# Substitutions in a minibinder against a DUF2383 domain-containing protein

The target is a DUF2383 domain-containing protein from Bacteroidota.

Target sequence, possibly a single domain of the protein: MSINKELLGIYQKALNQCRSAKLSYLKSADKQHLPEYKRFFNLQATVRNRIYNDLITLVNGKEVELDPSFLHNHNREEIMIATIGSEKQNAFSKAIESDESMIELMLQIMEIDVNSESQNGLIRFVEKLKNSLHTNRIFEKQSFLLREEKKVS

Starting minibinder: SVTMDDLSDDDQAKAWFFALQFRILLQIKLGEIRRQDPGIGPADLGARVERAILEQVDAFARETGSSPDAAEVMVQEARRIAREELAK

Structure prediction before any mutation:
Amino acid sequence: MSINKELLGIYQKALNQCRSAKLSYLKSADKQHLPEYKRFFNLQATVRNRIYNDLITLVNGKEVELDPSFLHNHNREEIMIATIGSEKQNAFSKAIESDESMIELMLQIMEIDVNSESQNGLIRFVEKLKNSLHTNRIFEKQSFLLREEKKVS
Amino acid sequence: SVTMDDLSDDDQAKAWFFALQFRILLQIKLGEIRRQDPGIGPADLGARVERAILEQVDAFARETGSSPDAAEVMVQEARRIAREELAK
């Protein structure tokens, strides 16, 4: 039994989910023709990239104390996640699912990692993601209504 | 004056989403107006578009809880979009 191994494993899943969210938003931006759509999706990707980098910094602090090889293993799951399902899902639906998974993983980490710096960092990430999730659900609803408006025009 | 980069990330996302929604709705509405009133003058058309901008920003900002600064940026972006779409 290794609490450090389990905790680092959950951190790795959260990092991979952040990368997946970033890449999903970037791919969604590339598919858009309207400049405002491109800017919207690129901004969403930038936000997830900042969370990813901050989480990497948090994990690197722990890994210097425990196991430096953790950084080497990140890239395998990133490639797998980036290729899954992007062509068949609505970009908002995928973004919402990704944000929900990321929040769940961060809450799981907070139950195990009682370090105060980790708690403070993860709380900020969860609050930011919850705000984005709320707004993205509104965007998804309005995108559906807009498609209905285009049908009757 | 407030710019997009002055906004929080959440407010920027709201402003960009409003802008994309507004462009699509404006394209639809301009098509309708031109079919129904092909003789409409540029000043009258511009006034109708400006009124729609203010109404749409107000409604969207209330629904999303956007800050006054975000609403100001939404108006700026909608006016830029309107200039582009009216010029074809």

All structures and binding effects described here are computer predictions, not measurements.

## F17A

The first mutant replaces Phe17, in the binder's first helix, with alanine. The original ring sits against the target's Phe40, Phe92, Phe139 and Gln142.

Predicted affinity falls sharply, so Phe17 stays. The mutant cannot be placed reliably on the target, probably because a methyl group leaves most of this aromatic patch uncovered.

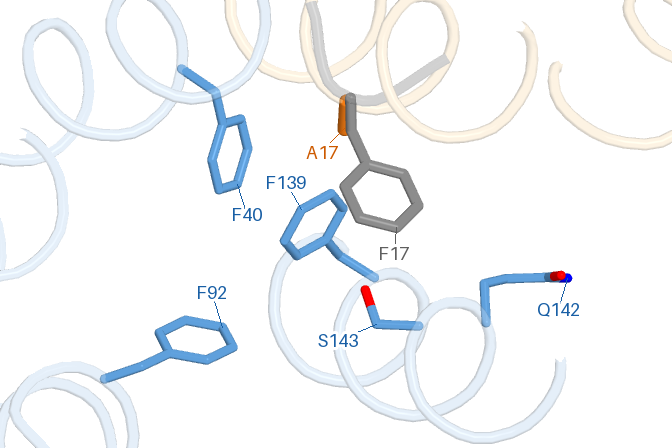
F17A beside target Phe40, Phe92, Phe139 and Gln142, with the old side chain in gray, the new one in orange and target residues in blue. In every panel, a dashed line is a polar contact in that particular model; the discussion ignores those that don't recur across predictions.

## L20R

One helical turn along, binder Leu20 rests on the target's Glu36 and Tyr37. Here it becomes arginine.

The substitution is expected to hurt badly and is dropped. No convincing complex emerges. A positive charge near Glu36 might look attractive, but there may be too little room for such a long side chain and the water its charge needs.

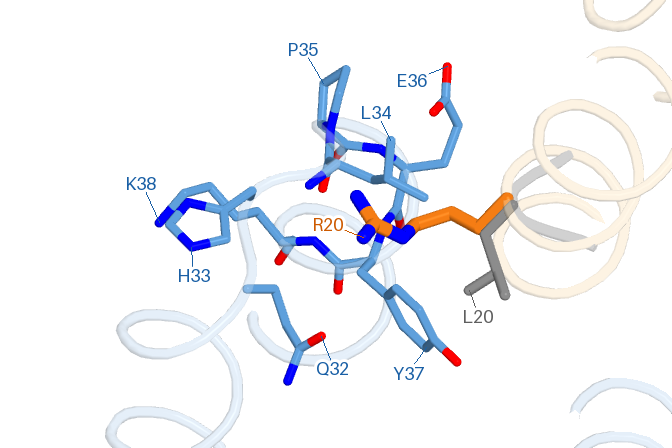
L20R laid onto the earlier design's pose, near target Leu34, Glu36 and Tyr37.

## Q21M

Binder Gln21, also in the first helix, only grazes the target's Gln142 and Leu146. This mutant gives it methionine, similar in size but nonpolar.

The result is a steep fall in predicted affinity, and glutamine remains. With the binding mode now uncertain, one guess is that this site needs a side chain able to donate a hydrogen bond.

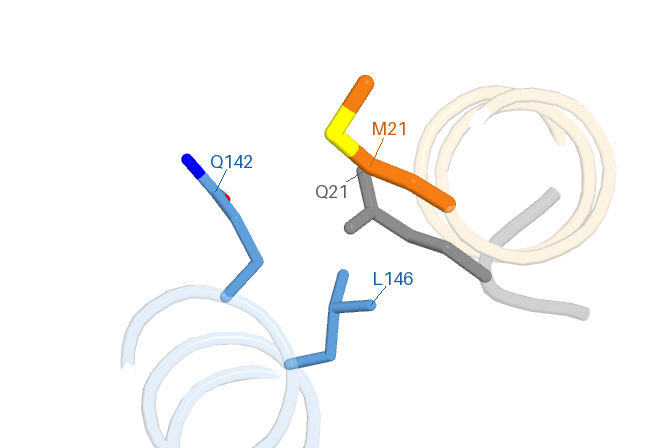
Q21M with target Gln142 and Leu146.

## D10Y

Early in the first helix, binder Asp10 forms a hydrogen bond with the target's Thr135. Tyrosine takes its place.

Predicted affinity falls far enough that the change is clearly rejected, and the binder has no well-defined position on the target. The large loss could reflect a broken hydrogen bond, crowding by the ring, or removal of a negative charge near target Lys128.

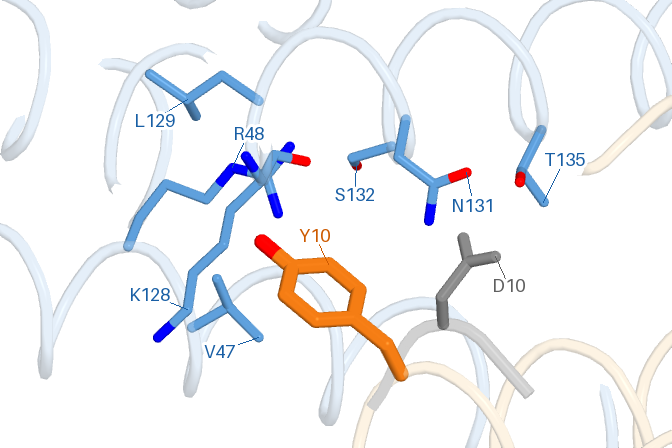
D10Y among target Lys128, Asn131, Ser132 and Thr135.

## A19G

Binder Ala19 lies in the first helix, against the target's Glu36. Changing it to glycine removes just a methyl group.

This is expected to hurt severely, so alanine is kept. No dependable bound structure is predicted. The lost contact may matter, and glycine's flexibility could also loosen the helix at this spot.

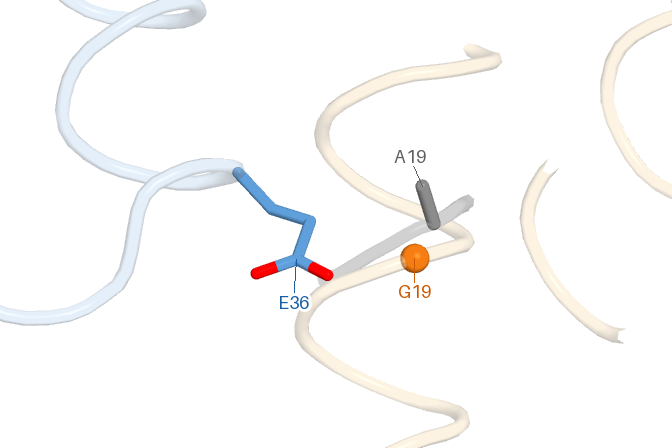
A19G next to target Glu36.

## L54Q

Leu54, in the binder's second helix, makes no lasting contact with the target. This mutant swaps it for polar glutamine.

Predicted affinity rises, making L54Q the best design so far. Gln54 has no lasting target contact either, so the interface does not explain the gain. An effect on how the binder's own helices settle together is possible.

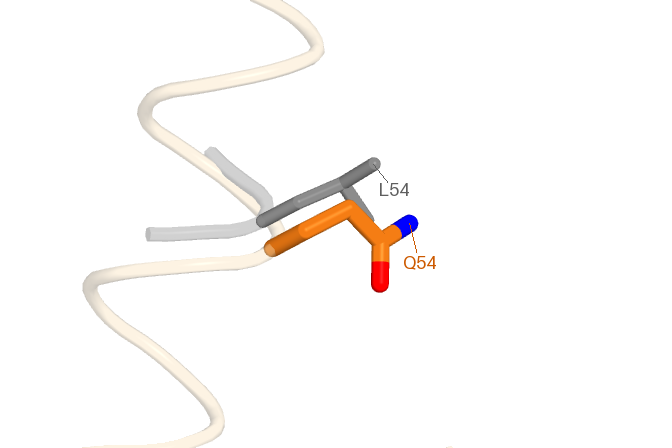
L54Q, with no target residue close enough to draw.

## F17R and I28F

With Gln54 in place, two first-helix residues change together. Binder Phe17, which meets target Phe40, Phe92, Phe139 and Gln142, becomes arginine. Binder Ile28, which leans on target Lys150, becomes phenylalanine.

Together they are expected to hurt a great deal, and neither is retained. The mutant has no trustworthy docked arrangement. Pushing a charge into the aromatic patch is a plausible cause, consistent with F17A, but the contribution of I28F cannot be separated out.

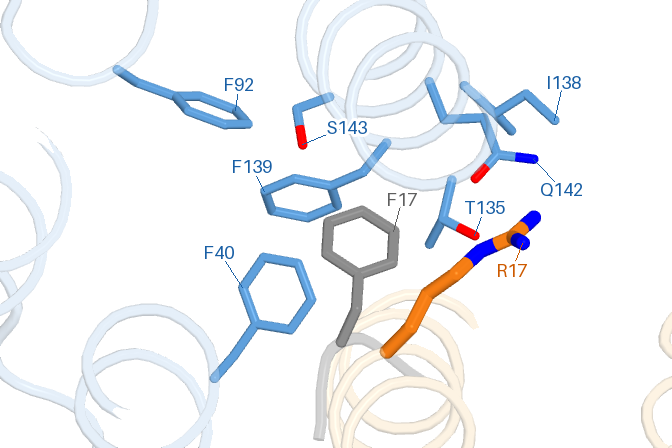
F17R with target Phe40, Phe92, Phe139 and Gln142.

## A52L

Binder Ala52 belongs to the second helix and has no consistent partner on the target. It is enlarged to leucine.

Predicted affinity falls heavily, and Ala52 stays. Leucine finds no target partner either, leaving the loss unexplained by contacts. Perhaps the extra bulk disturbs the binder's own fold.

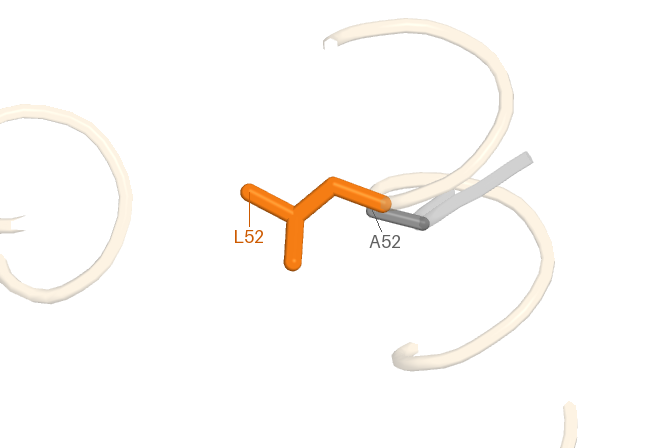
A52L, with no target residue within drawing distance.

## W16F

In the first helix, binder Trp16 lies across the target's Glu36, Arg39 and Phe40. Phenylalanine keeps the position aromatic but makes it smaller.

A large fall in predicted affinity rules it out. The complex can no longer be modelled with confidence, which suggests that the breadth of tryptophan's double ring matters for covering this surface.

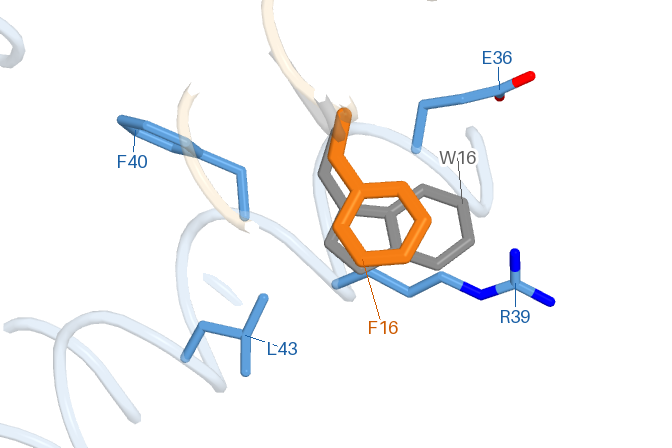
W16F against target Glu36, Arg39, Phe40 and Leu43.

## A13L

A turn earlier, binder Ala13 touches the target's Phe40. This mutant puts leucine there.

The substitution is expected to hurt, and alanine remains. Leu13 reaches target Leu43 and Gln44 as well as Phe40, while binder Phe17 picks up target Ile138 and binder Leu20 picks up target Phe139. More contacts do not guarantee a better fit, and the larger side chain may strain a closely fitting spot.

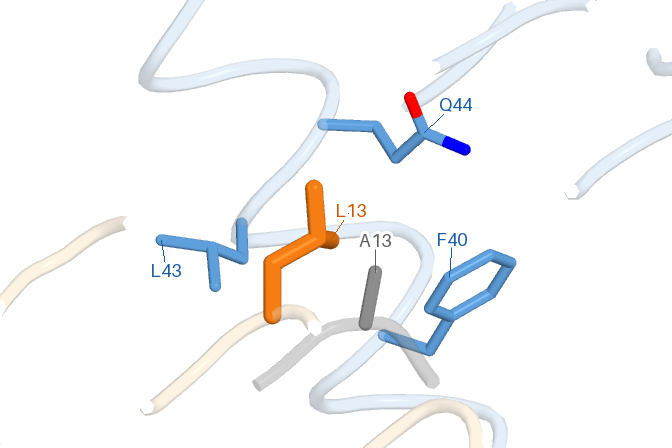
A13L with target Phe40, Leu43 and Gln44.

## R80M

From the binder's third helix, Arg80 forms a salt bridge with the target's Glu36. Methionine offers a long side chain without the charge.

Predicted affinity falls markedly, so Arg80 is retained. Met80 makes no stable target contact, and neighbouring binder Ile81 loses its touch on Glu36. The salt bridge probably helps hold this helix against the target.

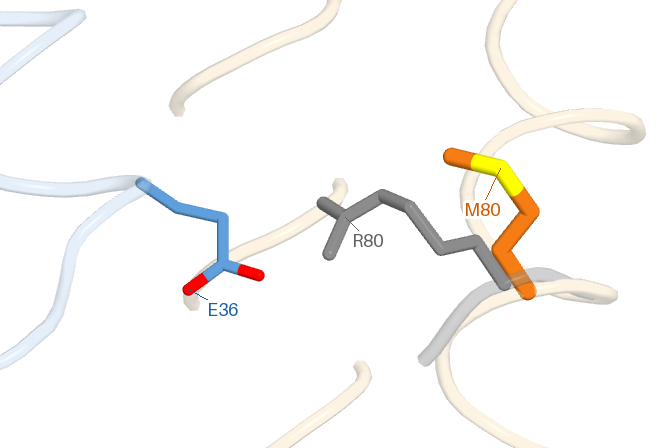
R80M and target Glu36.

## F60M and G65D

Binder Phe60, in the second helix, just brushes the target's Phe139 and becomes methionine. Binder Gly65, a loop residue with no regular target contact, becomes aspartate.

The pair is expected to help, and both join L54Q in the best design so far. Neither new residue steadily touches the target in this mutant, but the binder shifts. Its Trp16 trades target Phe40 for Pro35 and Leu43, its Phe17 trades target Phe139 for Thr135, and its Asp9 leaves target Val47. The gain may come from this repositioning, though it cannot be assigned to either substitution alone.

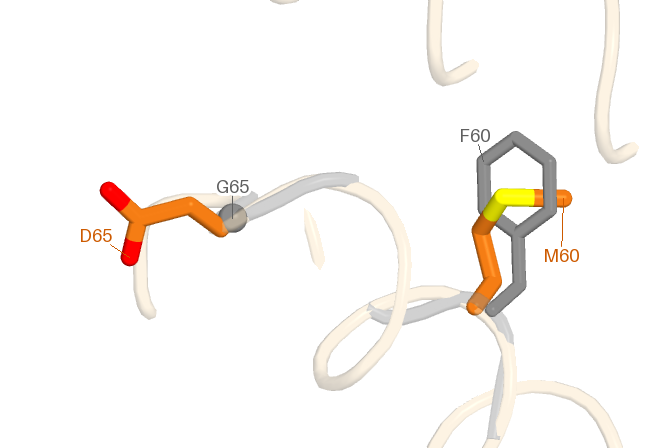
F60M and G65D, with the old binder laid onto the new pose and no target residue near enough to draw.

## L20G

In the current design, first-helix Leu20 of the binder contacts the target's Glu36, Tyr37, Phe40 and Phe139. Glycine removes its side chain entirely.

Predicted affinity rises, and L20G is carried forward. Gly20 only skims target Leu34, Glu36 and Tyr37, and the binder moves again. Its Asp9 regains target Val47 and a salt bridge to Lys128, and its Ala13 settles on target Phe40. Meanwhile, binder Trp16 gives up target Pro35 and Leu43, and binder Phe17 gives up target Thr135.

Removing bulk may let the helix sit more comfortably. That would also fit the poor result with arginine here, although it was tried in an earlier design.

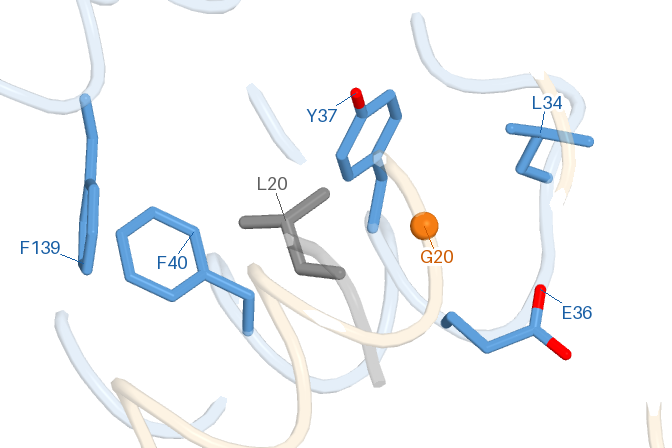
L20G facing target Leu34, Glu36, Tyr37, Phe40 and Phe139.

## D9T

Near the start of the first helix, binder Asp9 touches the target's Val47 and forms salt bridges with its Arg50 and Lys128. The replacement is uncharged threonine.

Predicted affinity is about the same, and the best design so far keeps aspartate. Thr9 contacts target Leu43 instead, and binder Thr64 gains target Thr135. Either the new packing compensates, or the salt bridges contribute little, as is common when they are exposed to water.

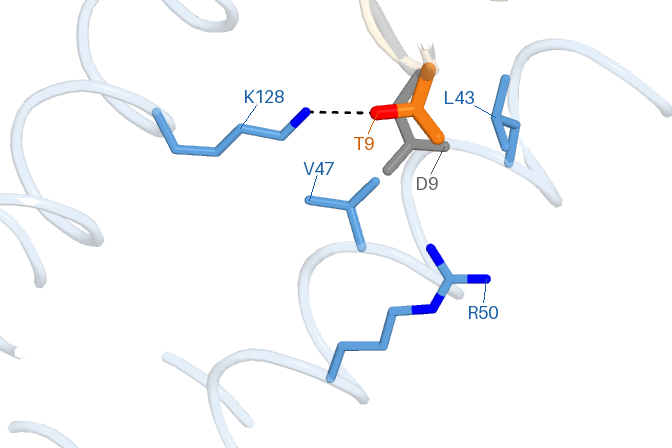
D9T with target Leu43, Val47, Arg50 and Lys128.

## Q21K

Binder Gln21 now hydrogen bonds to the target's Tyr37 and nestles against that residue, Gln142 and Leu146. This mutant changes it to lysine.

The substitution is expected neither to help nor to hurt appreciably, and is not adopted. Lys21 has a backbone hydrogen bond with Tyr37 and a hydrogen bond to Gln142, and still lies against Gln142 and Leu146. Elsewhere, binder Phe17 exchanges target Ser143 for Phe92, binder Leu25 gains target Leu146, and binder Gln27 loses its hydrogen bond to target Lys150.

Lysine shares glutamine's ability to donate hydrogen bonds. That may explain why it is tolerated when methionine, in the starting design, is not.

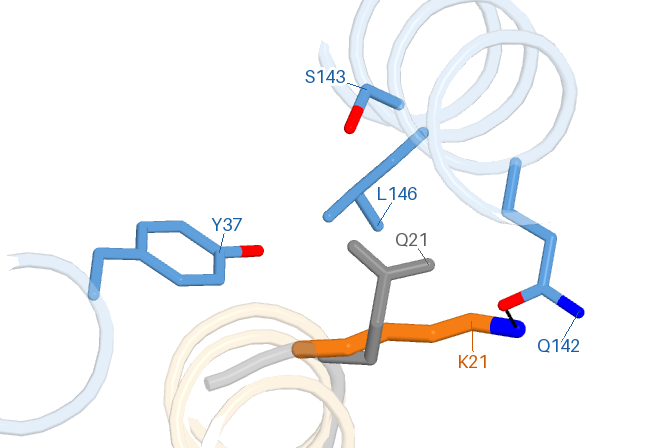
Q21K beside target Tyr37, Gln142, Ser143 and Leu146.

## I28V

Further along the first helix, binder Ile28 meets the target's Glu149, Lys150 and Ser153. Valine shortens it by one carbon.

Predicted affinity holds roughly steady, so isoleucine stays. Val28 keeps Lys150 and Ser153 but not Glu149. Binder Leu25 gains target Leu146, while binder Phe17 loses target Gln142 and binder Gln21 loses its packing and hydrogen bond with target Tyr37. A slightly smaller branched side chain seems sufficient at this end of the interface.

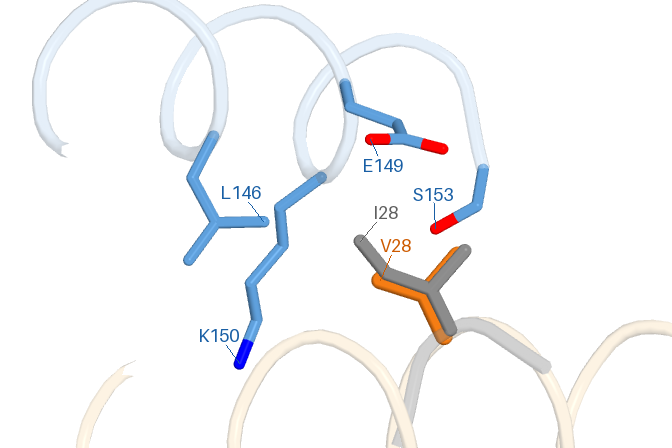
I28V near target Leu146, Glu149, Lys150 and Ser153.

## L20G, L54Q, F60M and G65D together

The best design overall carries these four substitutions. Its predicted affinity is far above that of the starting design, and its interface is modelled with confidence.

Final sequence: SVTMDDLSDDDQAKAWFFAGQFRILLQIKLGEIRRQDPGIGPADLGARVERAIQEQVDAMARETDSSPDAAEVMVQEARRIAREELAK

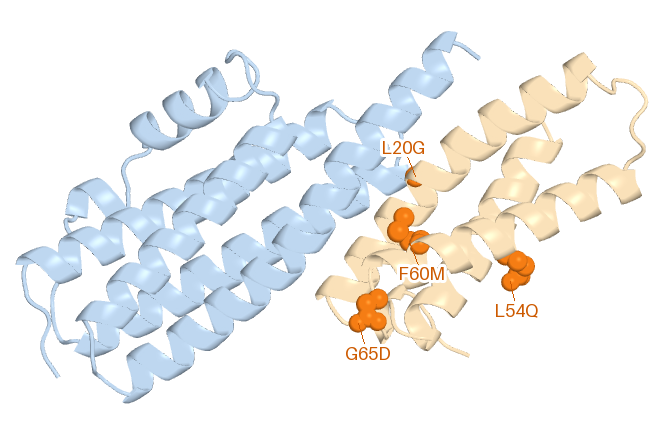
The whole final complex, with the target in pale blue, the binder in pale orange and the side chains that differ from the start as orange spheres.

## What this target wants from a binder

The predictions favor an interface carried by the binder's first helix, with large aromatic residues at its centre. Binder Trp16 covers target Glu36, Arg39 and Phe40, while binder Phe17 sits among target Tyr37, Phe40, Phe139, Gln142 and Ser143. They also favor positive charge around target Glu36, supplied by binder Arg23 and Arg80, although only Arg80 was varied.

Beside the binder's aromatic residues, small side chains fare best: alanine at 13 and 19, and glycine at 20. Position 21 appears to suit a hydrogen bond donor, either glutamine or lysine. The ends of the interface allow some choice, with aspartate or threonine at 9 and isoleucine or valine at 28. Gln54 and the pairing of Met60 with Asp65 are favored for less clear reasons, though Met60 does rest on target Phe139 in the final complex.

The predictions argue against shrinking binder Trp16 or Phe17, removing the charge of Arg80, or placing glycine at 19 or methionine at 21. They also discourage bulky replacements at binder positions 10, 13, 20 and 52, even where a larger side chain reaches more of the target.